Client: The site mixes exposed hydrophobic side chains with lysines, arginine and aspartates, so a binder has to cover greasy surface without stranding a charge. My target is an IRF tryptophan pentad repeat domain-containing protein from Amblyomma, possibly just one domain of it.

Target sequence: MPRRFTGKLCRYLFDHLERATFGERLRWVDRAAGVFQILWKHGNVSSSTPEEDYAVFVEWHNFKNRRGKKCDPSVAKQRFRAAMDKMKLSILTRWKNQPLEKNFQFRKFPEDDLGQL

Starting minibinder, 72 residues: MDISDLLWQAFILVYSLGDEDAFERLRREYYPLEDEFDRIVLHGSPEGSDEQRAEIKRRIQALIAEVERELQ

This is the structural model for those sequences.
């Protein structure tokens, strides 16, 4: 029996994955299995700007806090990580013998949420 | 190896741990290092930047060594 997404974060992720809002910074790797990649930089990367690299996290903060204060991008990233962990969006270091690229995480939607995909 | 490469290495090693107790303990050590480096990159002061980077590099290297011991 299919289930609805259990929270705002999973809905946020699904909507933006489907729309490809953030390009390769948030995209499906295996949509049927609920596996996606999310950009997770460890320091500066000369080929991109900090604003674009933090947009997934900052837009989530703005979505949740429509009337609230702006948040430092590193804090938005930390809160996003905690929210993903809380929602059991499990980190994978590889998928089907495809190793993870540097500066990305693979995360997987819980099986209960896959009925909504 | 620069700090970004070391953080990536630490991440892969921590998330390769099979023992749940070791994973939870070492993830708790990993997350503050990731967070601190992000702050240094975004907000580091000119005078403290090199010393902060050297210190966090040593801490990440120590974490890598600890995780490698758990994997053996």
């Amino acid at each position: 029996m299919p289930r609805r997404f259990t929270g705002k974060l999973c809905r946020y992720l699904f909507d933006h994955l489907e729309r490809a809002t953030f390009g390769e910074r948030l995209r499906w790797v295996d949509r049927a299995a609920g596996v996606f990649q999310i950009l997770w930089k460890h320091g500066n990367v000369s080929s991109s700007t900090p604003e674009e690299d933090y947009a997934v996290f900052v837009e989530w903060h703005n979505f949740k806090n429509r009337r609230g204060k702006k948040c430092d991008p590193s804090v938005a990233k930390q809160r996003f990580r905690a929210a993903m962990d809380k929602m059991k969006l499990s980190i994978l270091t590889r998928w089907k013998n495809q190793p993870l690229e540097k500066n990305f995480q693979f995360r997987k939607f819980p099986e209960d949420d896959l009925g909504q995909l | 190896m620069d700090i970004s490469d070391l953080l990536w290495q630490a991440f892969i090693l921590v998330y390769s741990l099979g023992d749940e107790d070791a994973f939870e303990r070492l993830r708790r050590e990993y997350y503050p290092l990731e967070d601190e480096f992000d702050r240094i990159v975004l907000h580091g002061s000119p005078e403290g930047s090199d010393e902060q980077r050297a210190e966090i590099k040593r801490r990440i290297q120590a974490l890598i060594a600890e995780v490698e011991r758990e994997l053996q």

Consultant: All structures and binding effects here are computed, not measured. The binder's first helix lies against target H42, I91, T93 and L100 to K102. Its second runs past target H42 and G43 and meets the charged D72, K77, R81 and D85.

Client: In the binder, F11 touches target I91, L100 and Q105, Y30 grazes target H42, and V41 rests on target G43. Would F11W, Y30I and V41M help or hurt?

Consultant: Hurt, by prediction. W11 keeps only I91, I30 has no steady partner, and M41 stays on G43. The larger ring may fit poorly, though the swaps aren't tested separately.

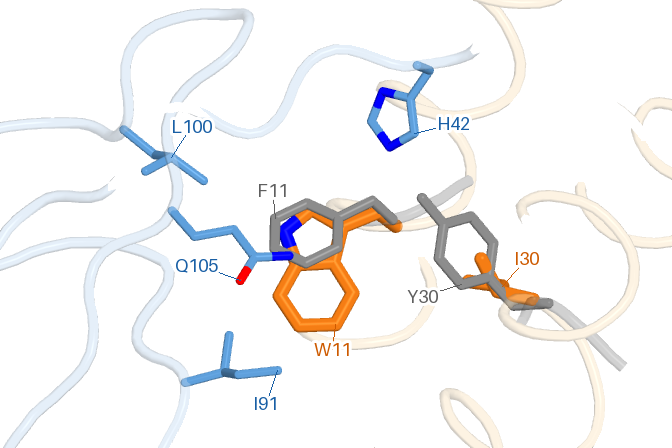
F11W and Y30I near target H42, I91, L100 and Q105, with old side chains gray, new ones orange and target residues blue. Dashes in these pictures mark polar contacts in a single prediction; the text counts only contacts that most of the models share.

Client: Binder W8 lies against target L100, E101 and K102, I12 against T93, and Y15 against I91. Does a W8Y, I12M, Y15E variant show enhanced affinity?

Consultant: No, predicted affinity is comparable, so the start remains the working design. Y8 touches target H42 and K102 and hydrogen-bonds to L100's backbone. M12 keeps T93, and E15 spans I91 and T93. Gains and losses may cancel.

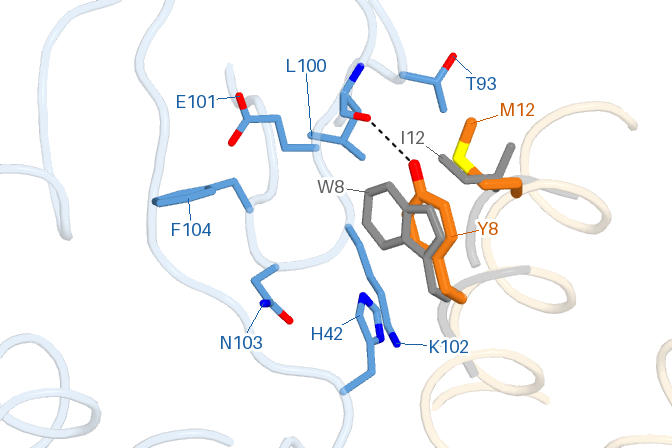
W8Y and I12M near target H42, T93 and L100 to F104.

Client: Binder F11 and Y15 share target I91. Are F11V and Y15F likely to be harmful?

Consultant: Yes, likely harmful. F15 keeps I91, but V11 makes no lasting contact, and binder W8 loses target K102. Valine is probably too short to replace the ring.

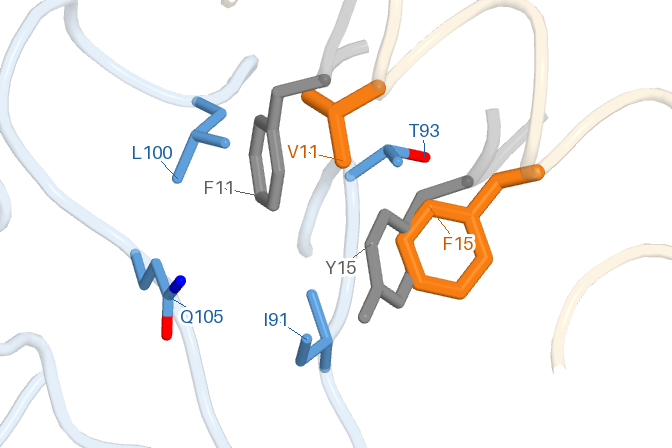
F11V and Y15F near target I91, T93, L100 and Q105.

Client: Take W8Y and Y15E again, now with Y30Q, replacing the tyrosine that grazes target H42. I need something at least as good as the working design. Does this clear the bar?

Consultant: Yes, it is predicted to surpass it, and becomes the working design. Y8 touches target H42 and K102, E15 touches I91 and T93, and Q30 has no steady partner. The same pair with I12M merely ties, so keeping I12 or adding Q30 may matter. The contacts don't explain how.

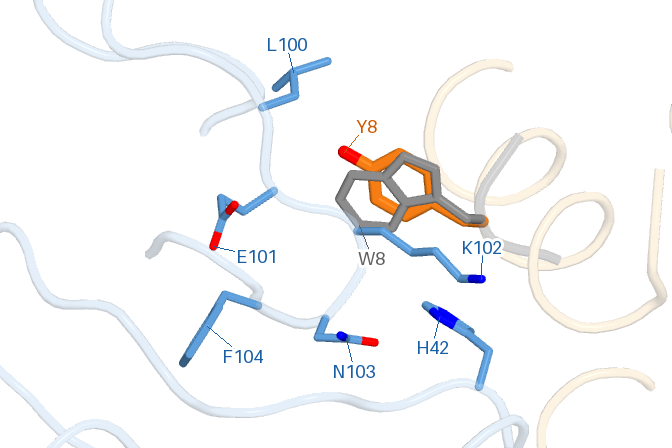
W8Y near target H42 and L100 to F104.

Client: Binder D2 brushes target K102, F11 now sits on I91 and Q105, and R39 brushes S74 and Q78. Do D2N, F11I and R39L impair binding?

Consultant: Yes, severely in the prediction, which finds no convincing bound arrangement. Losing the ring at 11 is a plausible cause, but two charges also disappear.

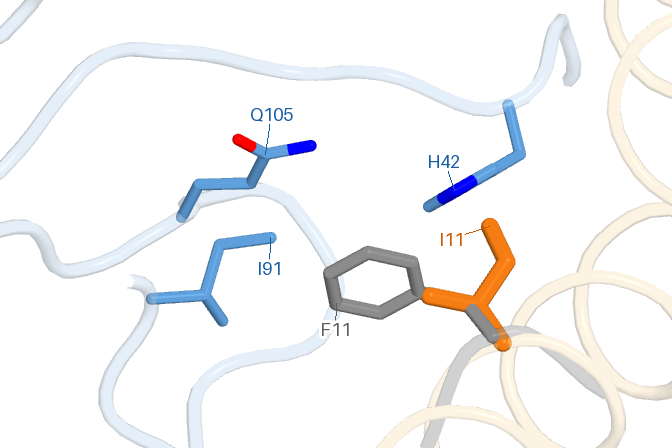
F11I, overlaid on the earlier pose, near target H42, I91 and Q105.

Client: Binder E34 and D35 both form salt bridges with target R81. E34 also hydrogen-bonds to target W40 and touches H42, while D35 touches Q78. Would an E34N, D35H variant bind less well?

Consultant: Yes, far less well by prediction, with no reliable placement. Both carboxylates facing the arginine are gone, which probably leaves its charge poorly compensated.

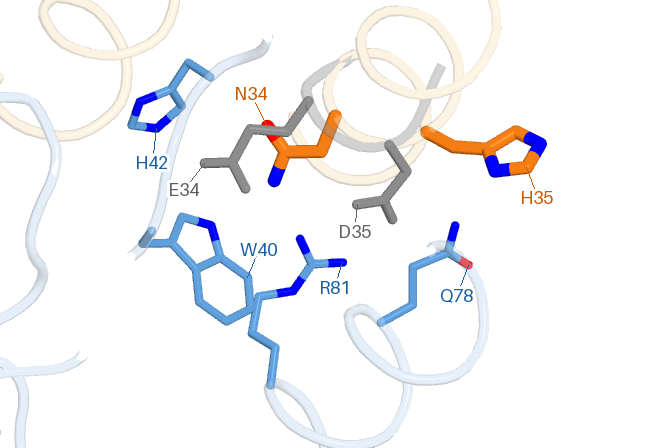
E34N and D35H, overlaid on the earlier pose, near target W40, H42, Q78 and R81.

Client: Binder D5 pairs with target K102, F11 covers I91, and Y31 lies on R81 while hydrogen-bonding to D85. Would D5E, F11M and Y31D help or hurt?

Consultant: Hurt badly, in the model, and the complex is too uncertain to read. D5E keeps its charge, so I'd suspect the two lost rings, or the new acid repelling target D85.

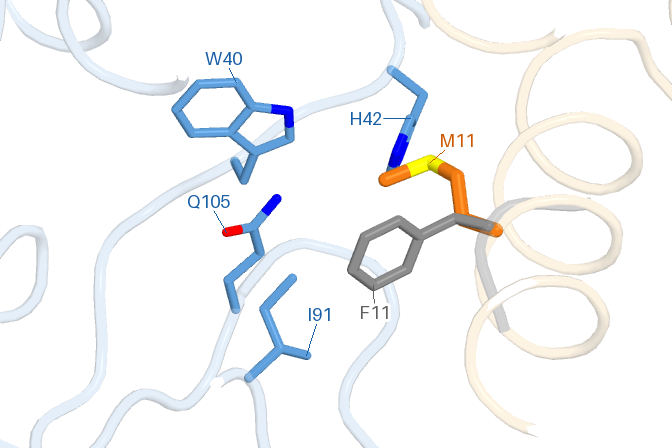
F11M, overlaid on the earlier pose, near target W40, H42, I91 and Q105.

Client: Binder G44, in a loop, and I60 and L63, in the third helix, have no steady target contacts. Do G44Y, I60L and L63V enhance affinity?

Consultant: No, predicted affinity is greatly diminished, and no dependable pose emerges. Contacts can't account for that. Glycine may permit a turn that tyrosine resists, or the helix swaps may disturb the binder's core.

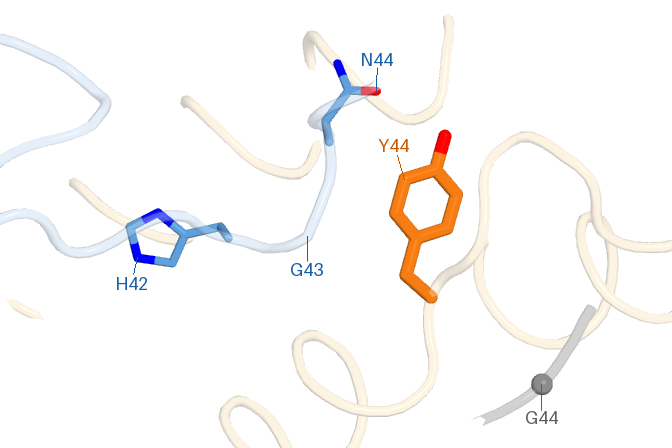
G44Y, overlaid on the earlier pose, near target H42, G43 and N44.

Client: Binder D38 forms a salt bridge with target K77 and a hydrogen bond with Y54. Binder H43 hydrogen-bonds to target D72, and Y31 to D85. Are Y31W, D38I and H43K likely to be harmful?

Consultant: Yes, likely very harmful, with no trustworthy docking. Isoleucine can replace neither of D38's polar bonds, which makes it a suspect, though the other swaps may contribute.

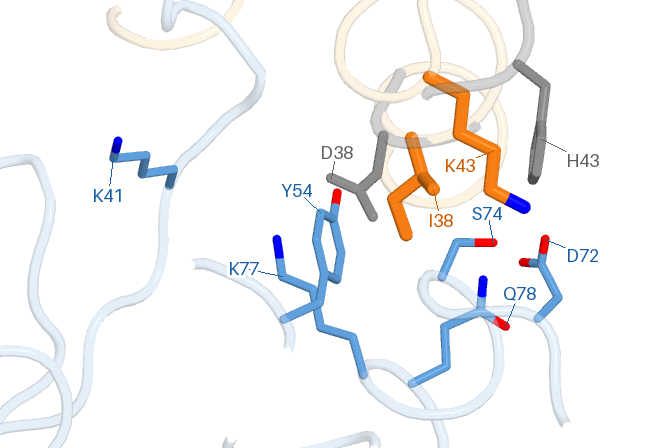
D38I and H43K, overlaid on the earlier pose, near target Y54, D72, K77 and Q78.

Client: Binder Y8 touches target H42 and K102, Y31 lies on R81, and L42 nestles against Y54, P73 and S74. Does a Y8N, Y31R, L42D variant at least match the working design?

Consultant: No, it is predicted to fall far short, without a credible complex. It would put arginine beside target R81 and an acid on a largely nonpolar patch, both plausibly costly, while removing the ring at 8.

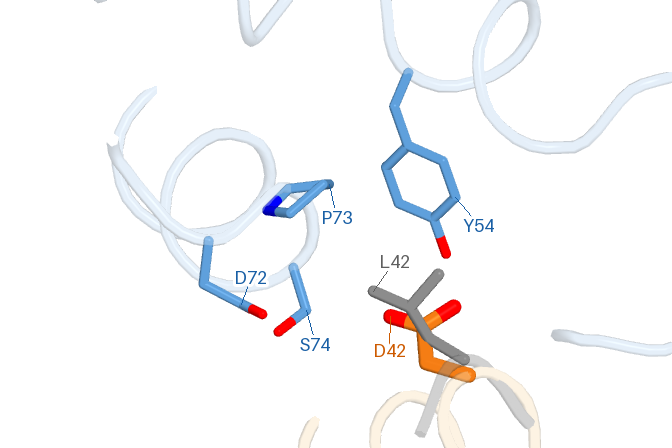
L42D, overlaid on the earlier pose, near target Y54, D72, P73 and S74.

Client: Binder Y8 rests against target H42 and K102, and D35 pairs with R81. Do Y8R and D35V impair binding?

Consultant: Yes, predicted binding is heavily impaired, and the pose is unresolved. Arginine may repel K102, and valine cannot form D35's salt bridge.

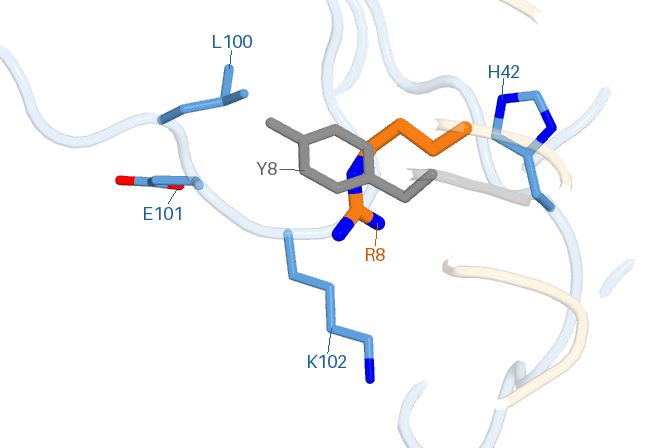
Y8R near target H42, L100, E101 and K102.

Client: Would F11Q with D35Q bind less well? They replace the ring on target I91 and Q105 and the acid beside target Q78 and R81.

Consultant: Yes, much less well by prediction, with no clear binding mode. Glutamine can hydrogen-bond, but offers neither an aromatic face nor a negative charge. Either loss could be responsible.

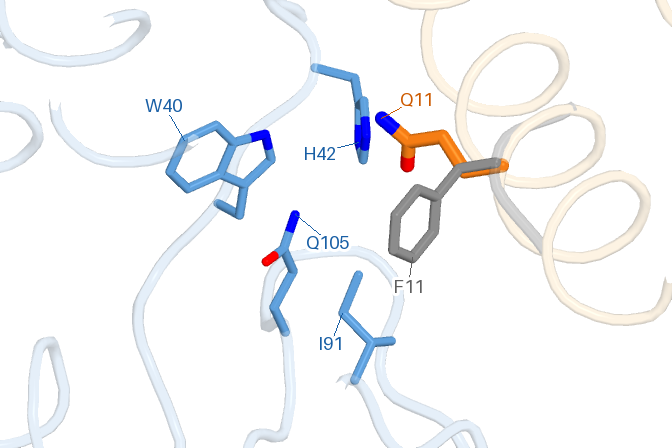
F11Q, overlaid on the earlier pose, near target W40, H42, I91 and Q105.

Client: Binder D2 only skims target K102, while Y8 lies against it and H42. Would D2T and Y8E help or hurt?

Consultant: Hurt greatly, the model says. T2 has no steady contact, and E8 keeps H42 but loses K102 despite their opposite charges. Position 8 seems to need a broad ring surface more than a countercharge, though D2T may share the blame.

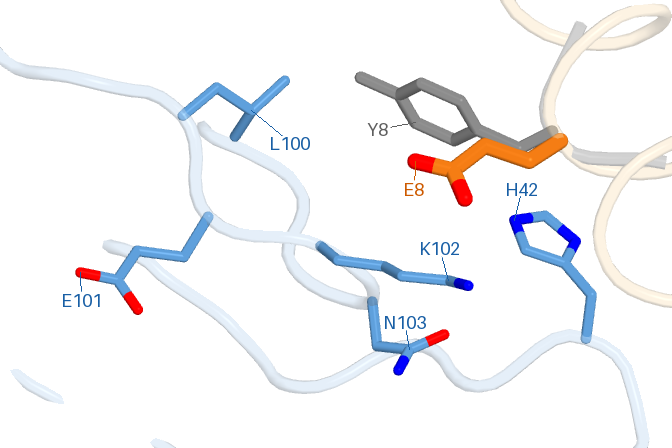
D2T's partner swap, Y8E, near target H42 and L100 to N103.

Client: Binder Y8 touches target H42 and K102, E15 touches I91 and T93, and E34 engages W40, H42 and R81. Do Y8F, E15D and E34F enhance affinity?

Consultant: No, computed affinity drops sharply, leaving no believable pose. E34F is the most drastic swap, removing a hydrogen bond and a salt bridge, so this says little about phenylalanine at 8.

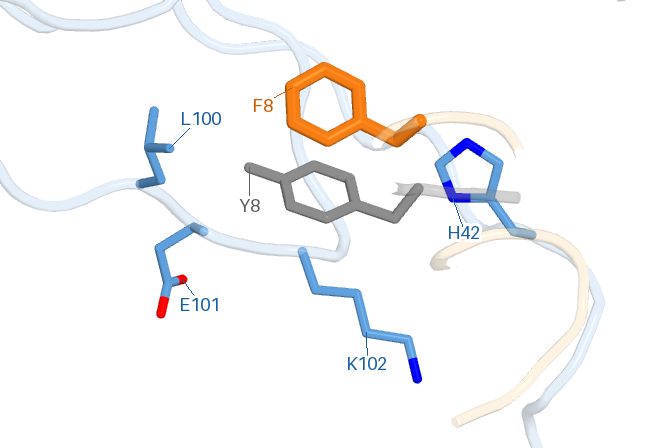
Y8F, overlaid on the earlier pose, near target H42, L100, E101 and K102.

Client: Binder F11 covers target I91 and Q105, R39 skims S74 and Q78, and V41 rests on G43. Are F11V, R39H and V41Q likely to be harmful?

Consultant: Yes, likely very harmful. V11 only grazes target L100, H39 has no lasting partner, and Q41 stays on G43. Binder Y8 trades H42 for L100, and I12 also reaches L100, so the first helix may shift without its ring at 11.

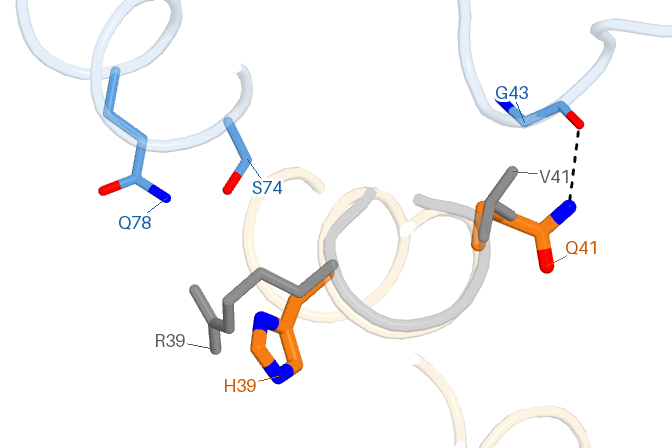
V41Q and R39H near target G43, S74 and Q78.

Client: What about R39Y and V41S, at the same positions beside target S74, Q78 and G43? Does that variant meet the working design's standard?

Consultant: Yes, and is predicted to exceed it, so both swaps carry forward. S41 touches target G43 and N44 and hydrogen-bonds to N44's backbone. Y39 only brushes target D72 and S74, while binder H43 now also packs against D72. The small hydroxyl plausibly suits the exposed loop backbone, but neither swap is isolated.

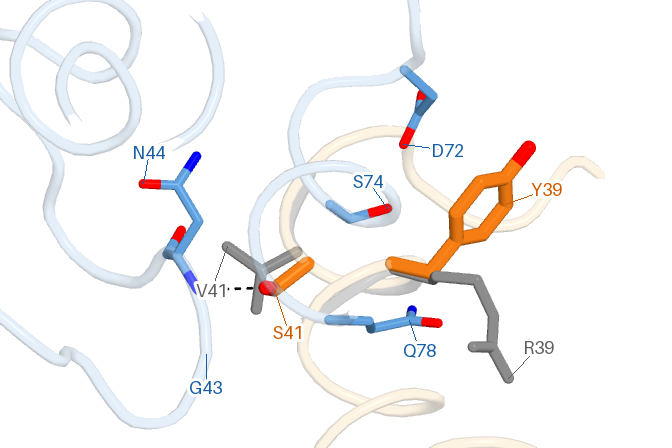
V41S and R39Y near target G43, N44, D72, S74 and Q78.

Client: Binder Y31 lies on target R81 and hydrogen-bonds to D85, and F37 covers H42, G43 and V45. Do Y31W and F37M impair binding?

Consultant: Yes, predicted binding is impaired. W31 touches target R81, A82 and D85 but loses the hydrogen bond, and M37 merely grazes G43. Binder R27 gains a salt bridge with D85, apparently too little to compensate.

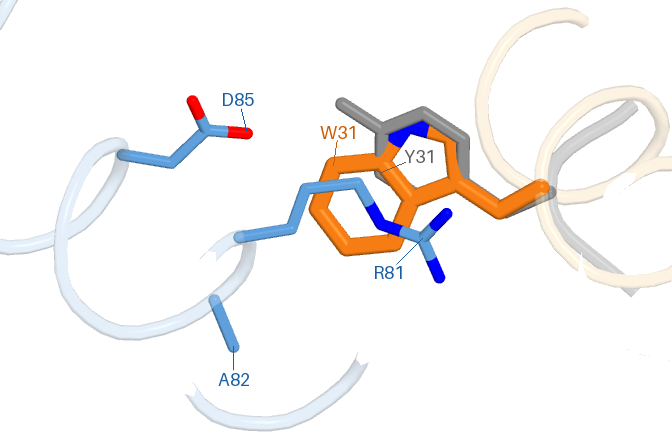
Y31W near target R81, A82 and D85.

Client: Which design comes out best?

Consultant: The one carrying W8Y, Y15E, Y30Q, R39Y and V41S. It is predicted to bind far better than the start, with a confidently modelled interface.

Its sequence: MDISDLLYQAFILVESLGDEDAFERLRREQYPLEDEFDYISLHGSPEGSDEQRAEIKRRIQALIAEVERELQ

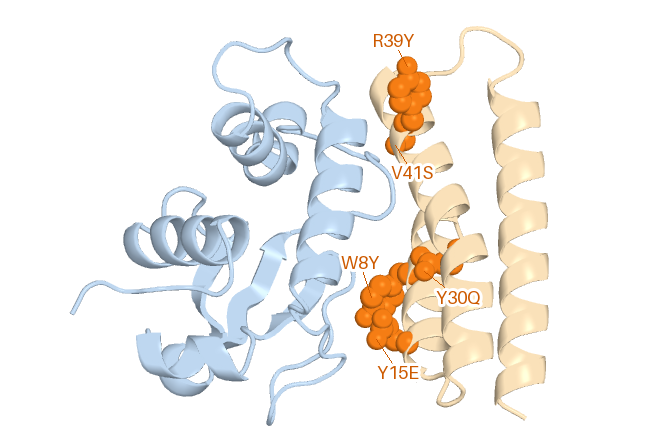
The final complex, with the target pale blue, the binder pale orange and changed side chains as orange spheres.

Client: So what does this target want from a binder?

Consultant: The predictions favor rings on the first helix: tyrosine at 8 against target H42 and K102, and phenylalanine at 11 against H42, I91 and Q105. Alongside them, binder D5 pairs with target K102, and E15 lies on I91 and T93.

On the second helix, they favor acids at 34, 35 and 38, facing target W40 and H42, R81, and K77 respectively. They also favor tyrosine at 31 for target R81 and D85, phenylalanine at 37 over the H42 loop, serine at 41 for N44's backbone, leucine at 42 on Y54 and P73, and histidine at 43 for D72.

They discourage replacing F11 or Y31, putting a charge at 8 or 42, stripping those acids, and disturbing the binder's G44 loop and third helix together. Since the swaps come in groups, each single-position preference remains an inference.